# Side-chain swaps in a nanobody against fumarylpyruvate hydrolase

The target is fumarylpyruvate hydrolase.

Target sequence: MTAYVLPPPAPASVPVEGETAVFPVRRILCVGRNYAAHRREMGGDDRDPPFFFAKPADAIVPPGGAVRYPPRTADLHHEIELVVALKGGGADVPVEQALDLVFGYAVGVDLTRRDLQNAAKEKGHPWDAAKGFDASAPISAISKRDGAPPQGRIALSVNGQLRQEGQVADMIWSVAEVIAEASKLWTLAPGDLIFTGTPEGVGPIVPGDLVEGEVEGVGQLHFTVSA

Starting nanobody, numbered sequentially along the chain: QLQLVESGGGLVQAGGSLRLSCTASGRTYRMGWFRQGPGKEREFVASINVNQGITYYADSVKGRFTISRDNAKNTLYLQMNSLKSEDTAVYYCAKAGGLFGLTNSEDPDSYVVWGKGTRVTVSS

This is the structural model for those sequences.
């Protein structure tokens, strides 16, 4: 048994619908610009491919968890995303085998300090402060499902007003392609989560806002932004 | 066939209370209350997400009205307290259209099944 000089932190975890056991979060990968309308909304060229960034595993906020307005921003944004949870892994996974790695799906919000992201883009700096901050990944319980996700509506509202609306079928990289492309850059493993991109309509939220997200056939989440 | 049946309207003095009920047949995801006063357009009052119990209120009724649902009876309620003369209106129960319940909760165009309405008159 390994002795630790400090108490080891508990693993980040996400509830699983219909289970008492929880999903252990190993790593969070995220896809940028995976919807054409969102890519244009952010000023990108239609020829720019999707790309990856990461959030720390402890950025997860499971259902019922607190989402506090983070420090050092005046421009916190929502991004509704389909999340895939992996039960398997590998490197250089062929696209035809990628869906075999799927444990299930969840609804997530890729919270972004947009002002910090814009500053980082201007200087060519990494996005870790903009994307990988405390409580930056609210997530629903995972709905177990083998294979491909339900192909349907993905949406988010703030205070009862729709802000984002799109279709999972409109992703530039499908879930299989996202997994295959990610496996070229990282060796994937059980416990990995991948946020698969957001449709158009990203925008600010402030303390007091009630955020609701939904992916048809997958689930729902909600949280209030506290001060 | 989906049907919404309101009840509980009537005449009440200012400062009084009234509880509206709406019995819904069929499966429901998000329900709301709207009202239409004399010579006015239909306006949002309150909504509830049936699955998660999340509620929204118009600013004019916050703190005075409470929306709730009894899942066993498939009944939506609107508890109206501290009534004012400007609350006089026909109150409508409504069900949102075929999305997972996520919609523009304040927009009447997001609701596709409507009741006949129940009249509330607040006397001064």

All structures and binding changes here are computed predictions, not measurements.

## 1. S105D

Against the starting design, our first reference, S105D likely loses on binding. In the reference, the binder's S105 lies against G160 in a target loop, pairing with it backbone to backbone and also hydrogen bonding to its backbone through the hydroxyl. The aspartate variant cannot be placed reliably, so I can only infer that a carboxylate, unable to donate that bond, suits the spot poorly. S105 stays.

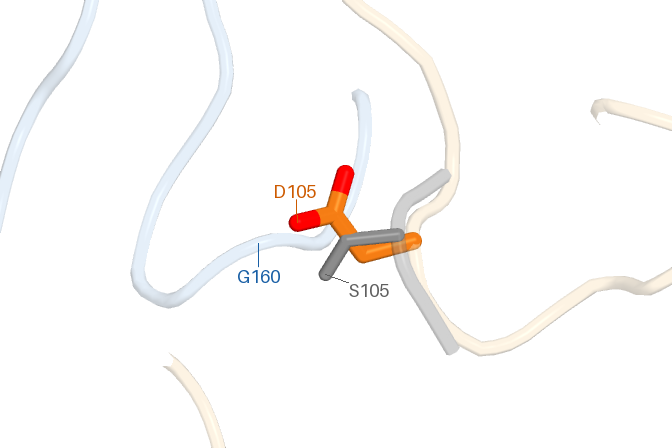
S105D beside target G160, with the old side chain in gray, the new one in orange and the target in blue. In every panel, a dashed line is a polar contact in that particular model; the text follows the consensus of the predictions, so the two can differ.

## 2. L99Y/L102H

After L99Y/L102H, the modelled interface is far less stable, and neither swap is kept. The binder's L99 has no consistent partner, but its L102 is central: the side chain rests on target strand residues A155, L156, E212, G213 and E214, while the backbone hydrogen bonds to R153 and E214. The variant has no dependable pose. I suspect the polar histidine ring fits the leucine's seat badly, though this pair alone cannot separate the swaps.

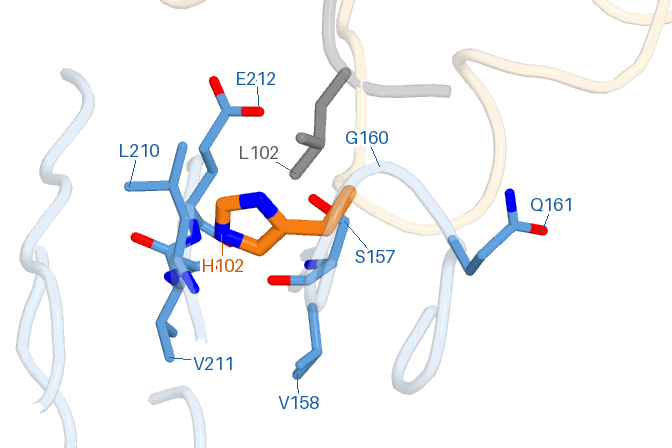
L102H laid onto the reference pose, near target S157, G160, L210 and E212.

## 3. N104S

Under N104S, the predicted affinity moves downward, so the reference stands. The binder's N104 leans on target strand residue L162 and hydrogen bonds to its backbone. Serine is also polar, but may be too short to do both jobs. That is a guess, since the variant's position on the target is uncertain.

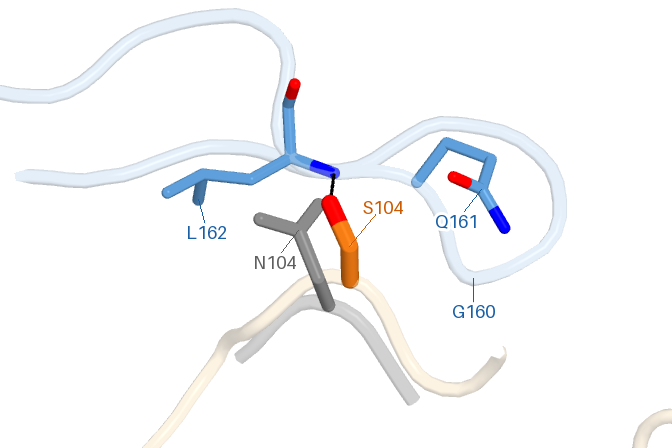
N104S with target G160, Q161 and L162.

## 4. Y56R/S105Y

The Y56R/S105Y form is expected to grip the target far less tightly and is set aside. The binder's Y56 bridges loop and strand, covering target N159, G160, L210 and E212 and hydrogen bonding to both E212 and the G160 backbone. Arginine might pair with the glutamate, but it lacks the ring, and a tyrosine at binder position 105 could crowd the same loop. No convincing complex emerges, and either swap could be responsible.

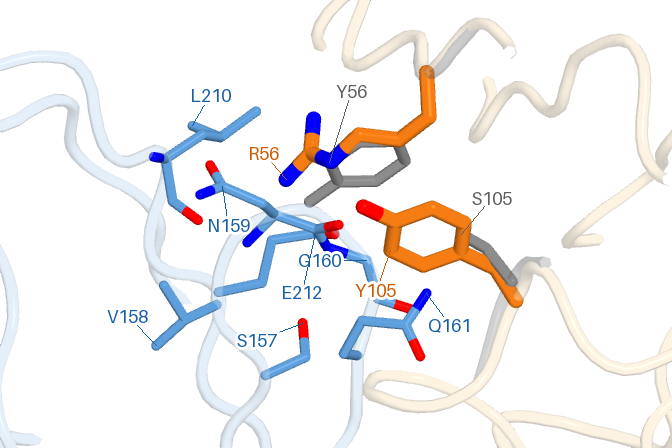
Y56R/S105Y superposed on the reference pose, with target N159, G160, Q161, L210 and E212.

## 5. G101I

Given G101I, computed binding drops. The binder's G101 only grazes target E214, and the isoleucine variant has no trustworthy placement, so the contacts explain little. Perhaps the binder loop needs glycine's backbone freedom, or has no room for a branched side chain. The glycine is retained.

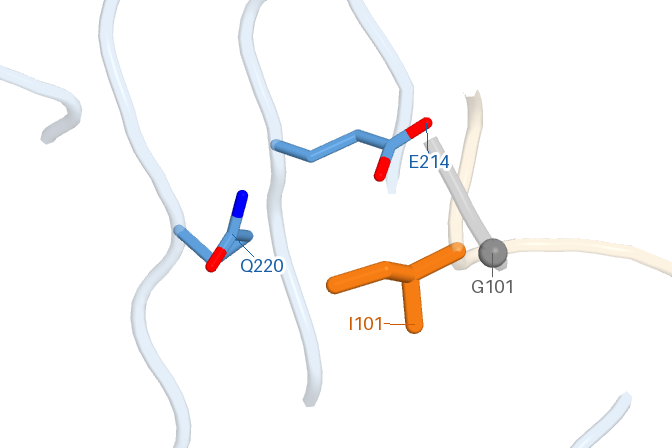
G101I near target E214 and Q220.

## 6. F100N/N104Y

The complex between the target and the F100N/N104Y variant is predicted to hold together far less tightly than the reference, which stays in place. One swap removes the phenyl ring lying against target loop residue E216, and the other replaces the amide bonded to the target's L162 backbone with a bulky ring. Both are plausible costs, but with two changes and no reliable geometry I cannot divide the loss between them.

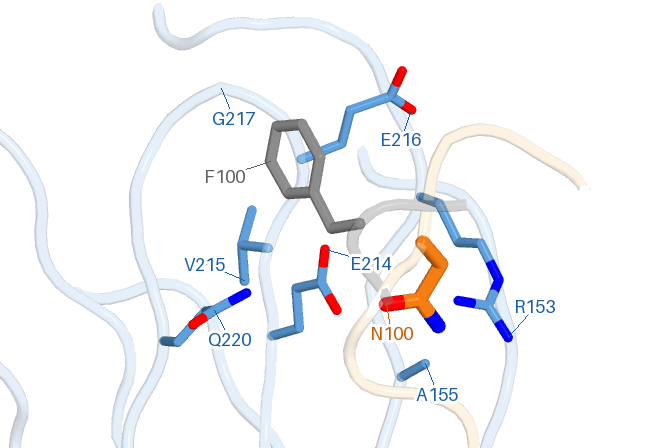
F100N laid onto the reference pose, near target R153, E214, E216 and Q220.

## 7. L102G/N104R

Against the reference, L102G/N104R likely loses on binding by a wide margin and is dropped. Glycine could in principle keep the backbone hydrogen bonds of binder position 102, but it leaves no side chain to cover the target strands. Arginine at 104 puts a long, charged group where a compact amide met target L162. The binding mode is unresolved, so both explanations remain inferences.

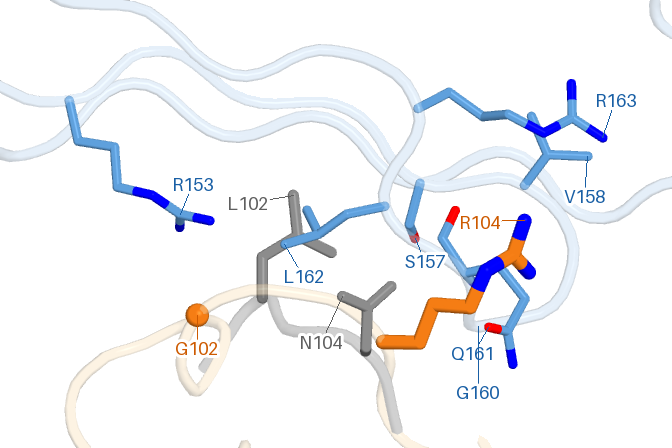
L102G/N104R superposed on the reference pose, with target R153, S157, Q161, L162 and R163.

## 8. L99Y

After L99Y alone, the interface is predicted to be far more stable, and this variant becomes the reference. Where leucine had no steady partner, the binder's Y99 lies against target E216. Its neighbour F100 gains contact with target G219 and Q220, so the two rings appear to spread the interface across more of this surface.

That seems to outweigh the loss of hydrogen bonds from binder N49 to target E212 and from the binder's S105 hydroxyl to target G160. The result also points to L102H as the damaging swap in variant 2.

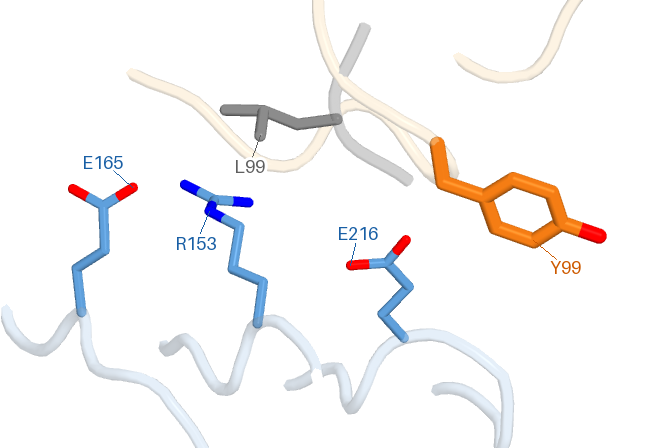
L99Y with target R153, E165 and E216.

## 9. T103V

Under T103V, made on the L99Y background, the computed affinity hardly moves. Threonine and valine have nearly the same shape, and each merely brushes target G160 and L162. The hydroxyl apparently contributes little, and a methyl in its place adds nothing evident. The reference keeps T103.

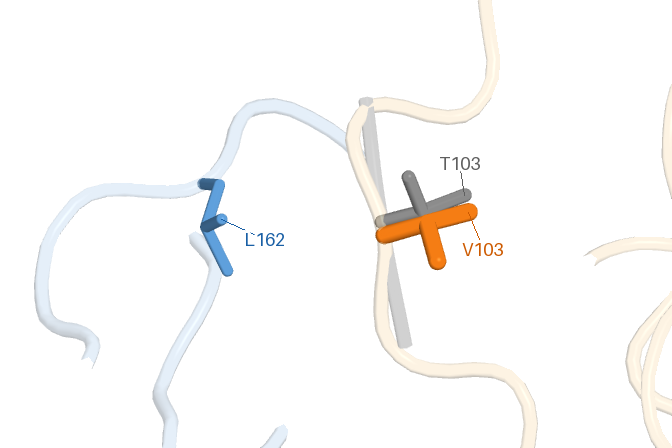
T103V beside target L162.

## 10. F100H

The F100H form is modelled as gripping the target far less tightly, so F100 stays. In the reference, this phenylalanine sits against target E214, G219 and Q220, whereas histidine only skims R153 and E214. The smaller, more polar ring seems unable to hold that patch. Elsewhere, binder N104 stops packing against target L162, and binder N49 regains its hydrogen bond to target E212 without rescuing the variant.

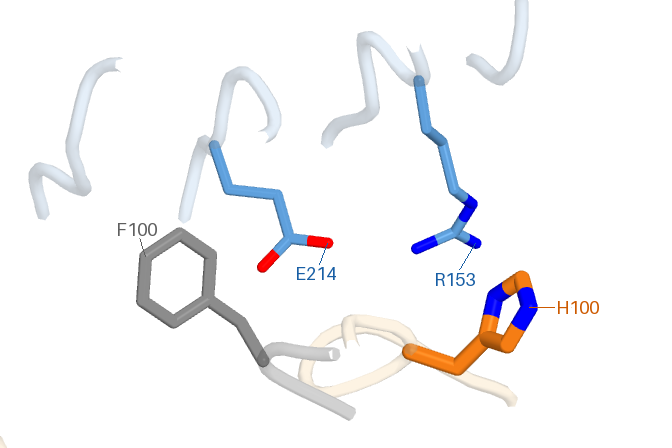
F100H near target R153 and E214, with the reference binder laid onto the variant's pose.

## 11. Y99D/F100N

Given Y99D/F100N, predicted binding drops steeply, and the reference is unchanged. Both binder rings give way to short polar groups, and the variant finds no settled position. Besides the likely loss of packing, aspartate would bring a negative charge close to target E216. The swaps are not separated here, but every variant so far that replaces F100 has fared much worse.

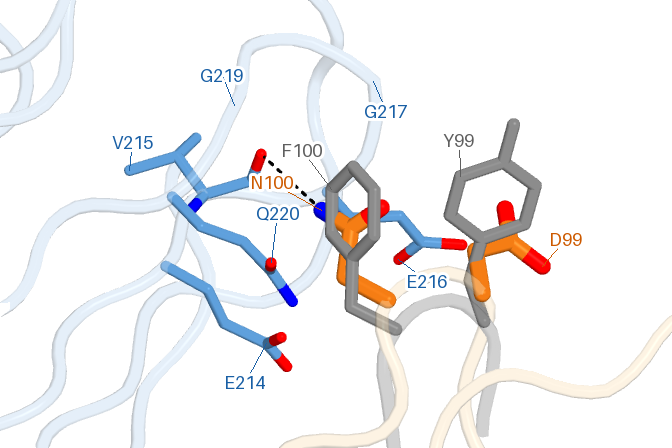
Y99D/F100N with target E214, E216, G219 and Q220.

## 12. I54V

The complex between the target and the I54V variant is expected to be tighter than the reference, so I54V is carried forward with L99Y. The binder's V54 touches the same target strand residues as isoleucine did: L210, E212 and H222. Binder N49 recovers its hydrogen bond to target E212, while binder N104 loses its packing against target L162 but keeps the backbone bond.

Those two shifts also accompanied F100H, so they cannot by themselves explain the gain. Valine, one carbon smaller, may simply sit more comfortably, but the contacts do not settle it.

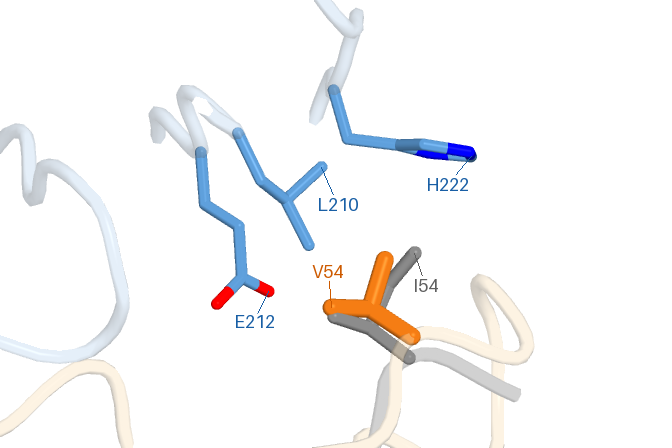
I54V against target L210, E212 and H222.

## 13. R30N/N104S

Against the reference, R30N/N104S likely loses heavily on binding, and neither swap is adopted. The binder's R30 forms a salt bridge with target E212, which a short, neutral asparagine cannot reproduce. N104S, unfavorable alone in variant 3, again shortens the side chain that reaches the target's L162 backbone. The larger loss here hints that the salt bridge matters, but the background differs, R30N is not tested alone, and the pose is too uncertain to inspect.

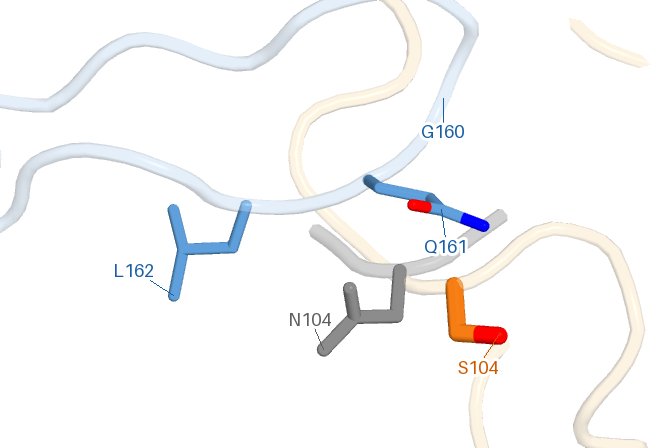
The N104S swap beside target G160, Q161 and L162.

## 14. S105N/E106N

After S105N/E106N, the modelled interface is more stable, and both swaps enter the reference. The binder's N105 preserves the backbone pairing with target G160, packs against that glycine and adds a hydrogen bond to target Q161. The binder's E106 had no lasting contact, whereas N106 also hydrogen bonds to Q161.

Neutral amides can both donate and accept, which suits a glutamine partner and may explain why asparagine is accommodated at 105 where aspartate was unfavorable. The gain belongs to the pair, since neither swap is isolated.

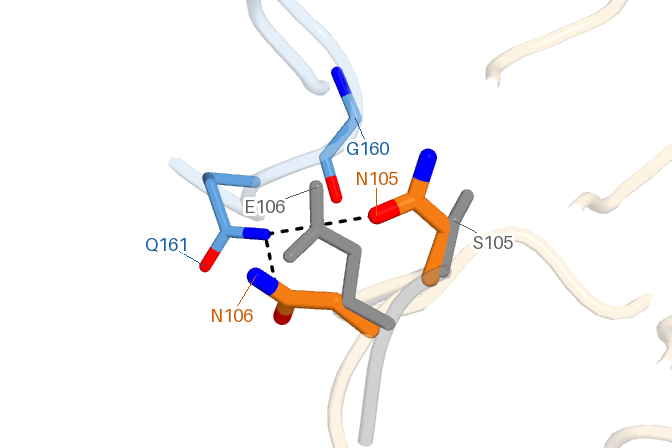
S105N/E106N with target G160 and Q161.

## The best design and what the target wants

The best design of the series is I54V/L99Y/S105N/E106N. It is predicted to bind far better than the start, with a confidently modelled interface.

Final sequence: QLQLVESGGGLVQAGGSLRLSCTASGRTYRMGWFRQGPGKEREFVASINVNQGVTYYADSVKGRFTISRDNAKNTLYLQMNSLKSEDTAVYYCAKAGGYFGLTNNNDPDSYVVWGKGTRVTVSS

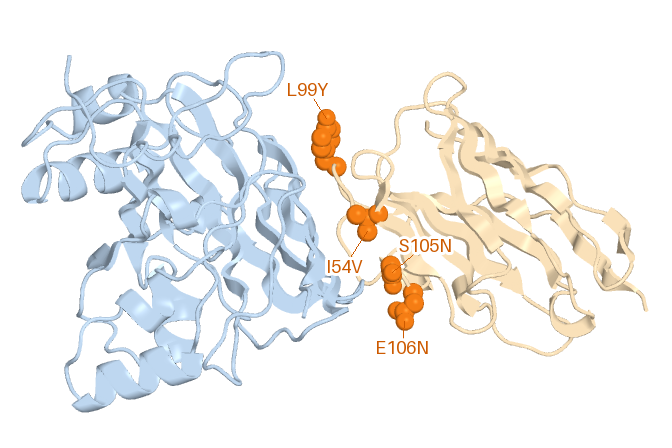
The whole final complex, with the target in pale blue, the binder in pale orange and the side chains changed by I54V/L99Y/S105N/E106N as orange spheres.

The predictions favor a binder that covers the target strands around E212 with nonpolar side chains while giving that glutamate polar partners. On the binder, leucine at 102 and a compact valine at 54 provide the cover, R30 supplies the salt bridge, and Y56 both packs and hydrogen bonds. Binder N49 also bonds to target E212, although that bond does not track the outcomes, and binder Q52 bonds to target H222 in the final model.

On one flank, the predictions favor aromatic rings at binder positions 99 and 100, with F100 against target E214, G219 and Q220. Y99 brings the largest predicted gain, yet its contact with target E216 is not among the steady ones in the final complex, so it may act partly by positioning F100. On the other flank, asparagines at binder positions 104 to 106 suit target G160, Q161 and L162, while binder position 103 takes threonine or valine about equally well.

The single swaps argue against histidine at 100, isoleucine in place of G101, serine at 104 and aspartate at 105. The paired swaps point strongly against histidine at 102 and, less directly, against giving up R30 or Y56, stripping the side chain from 102, placing an acid at 99, or putting bulky residues at 104 and 105.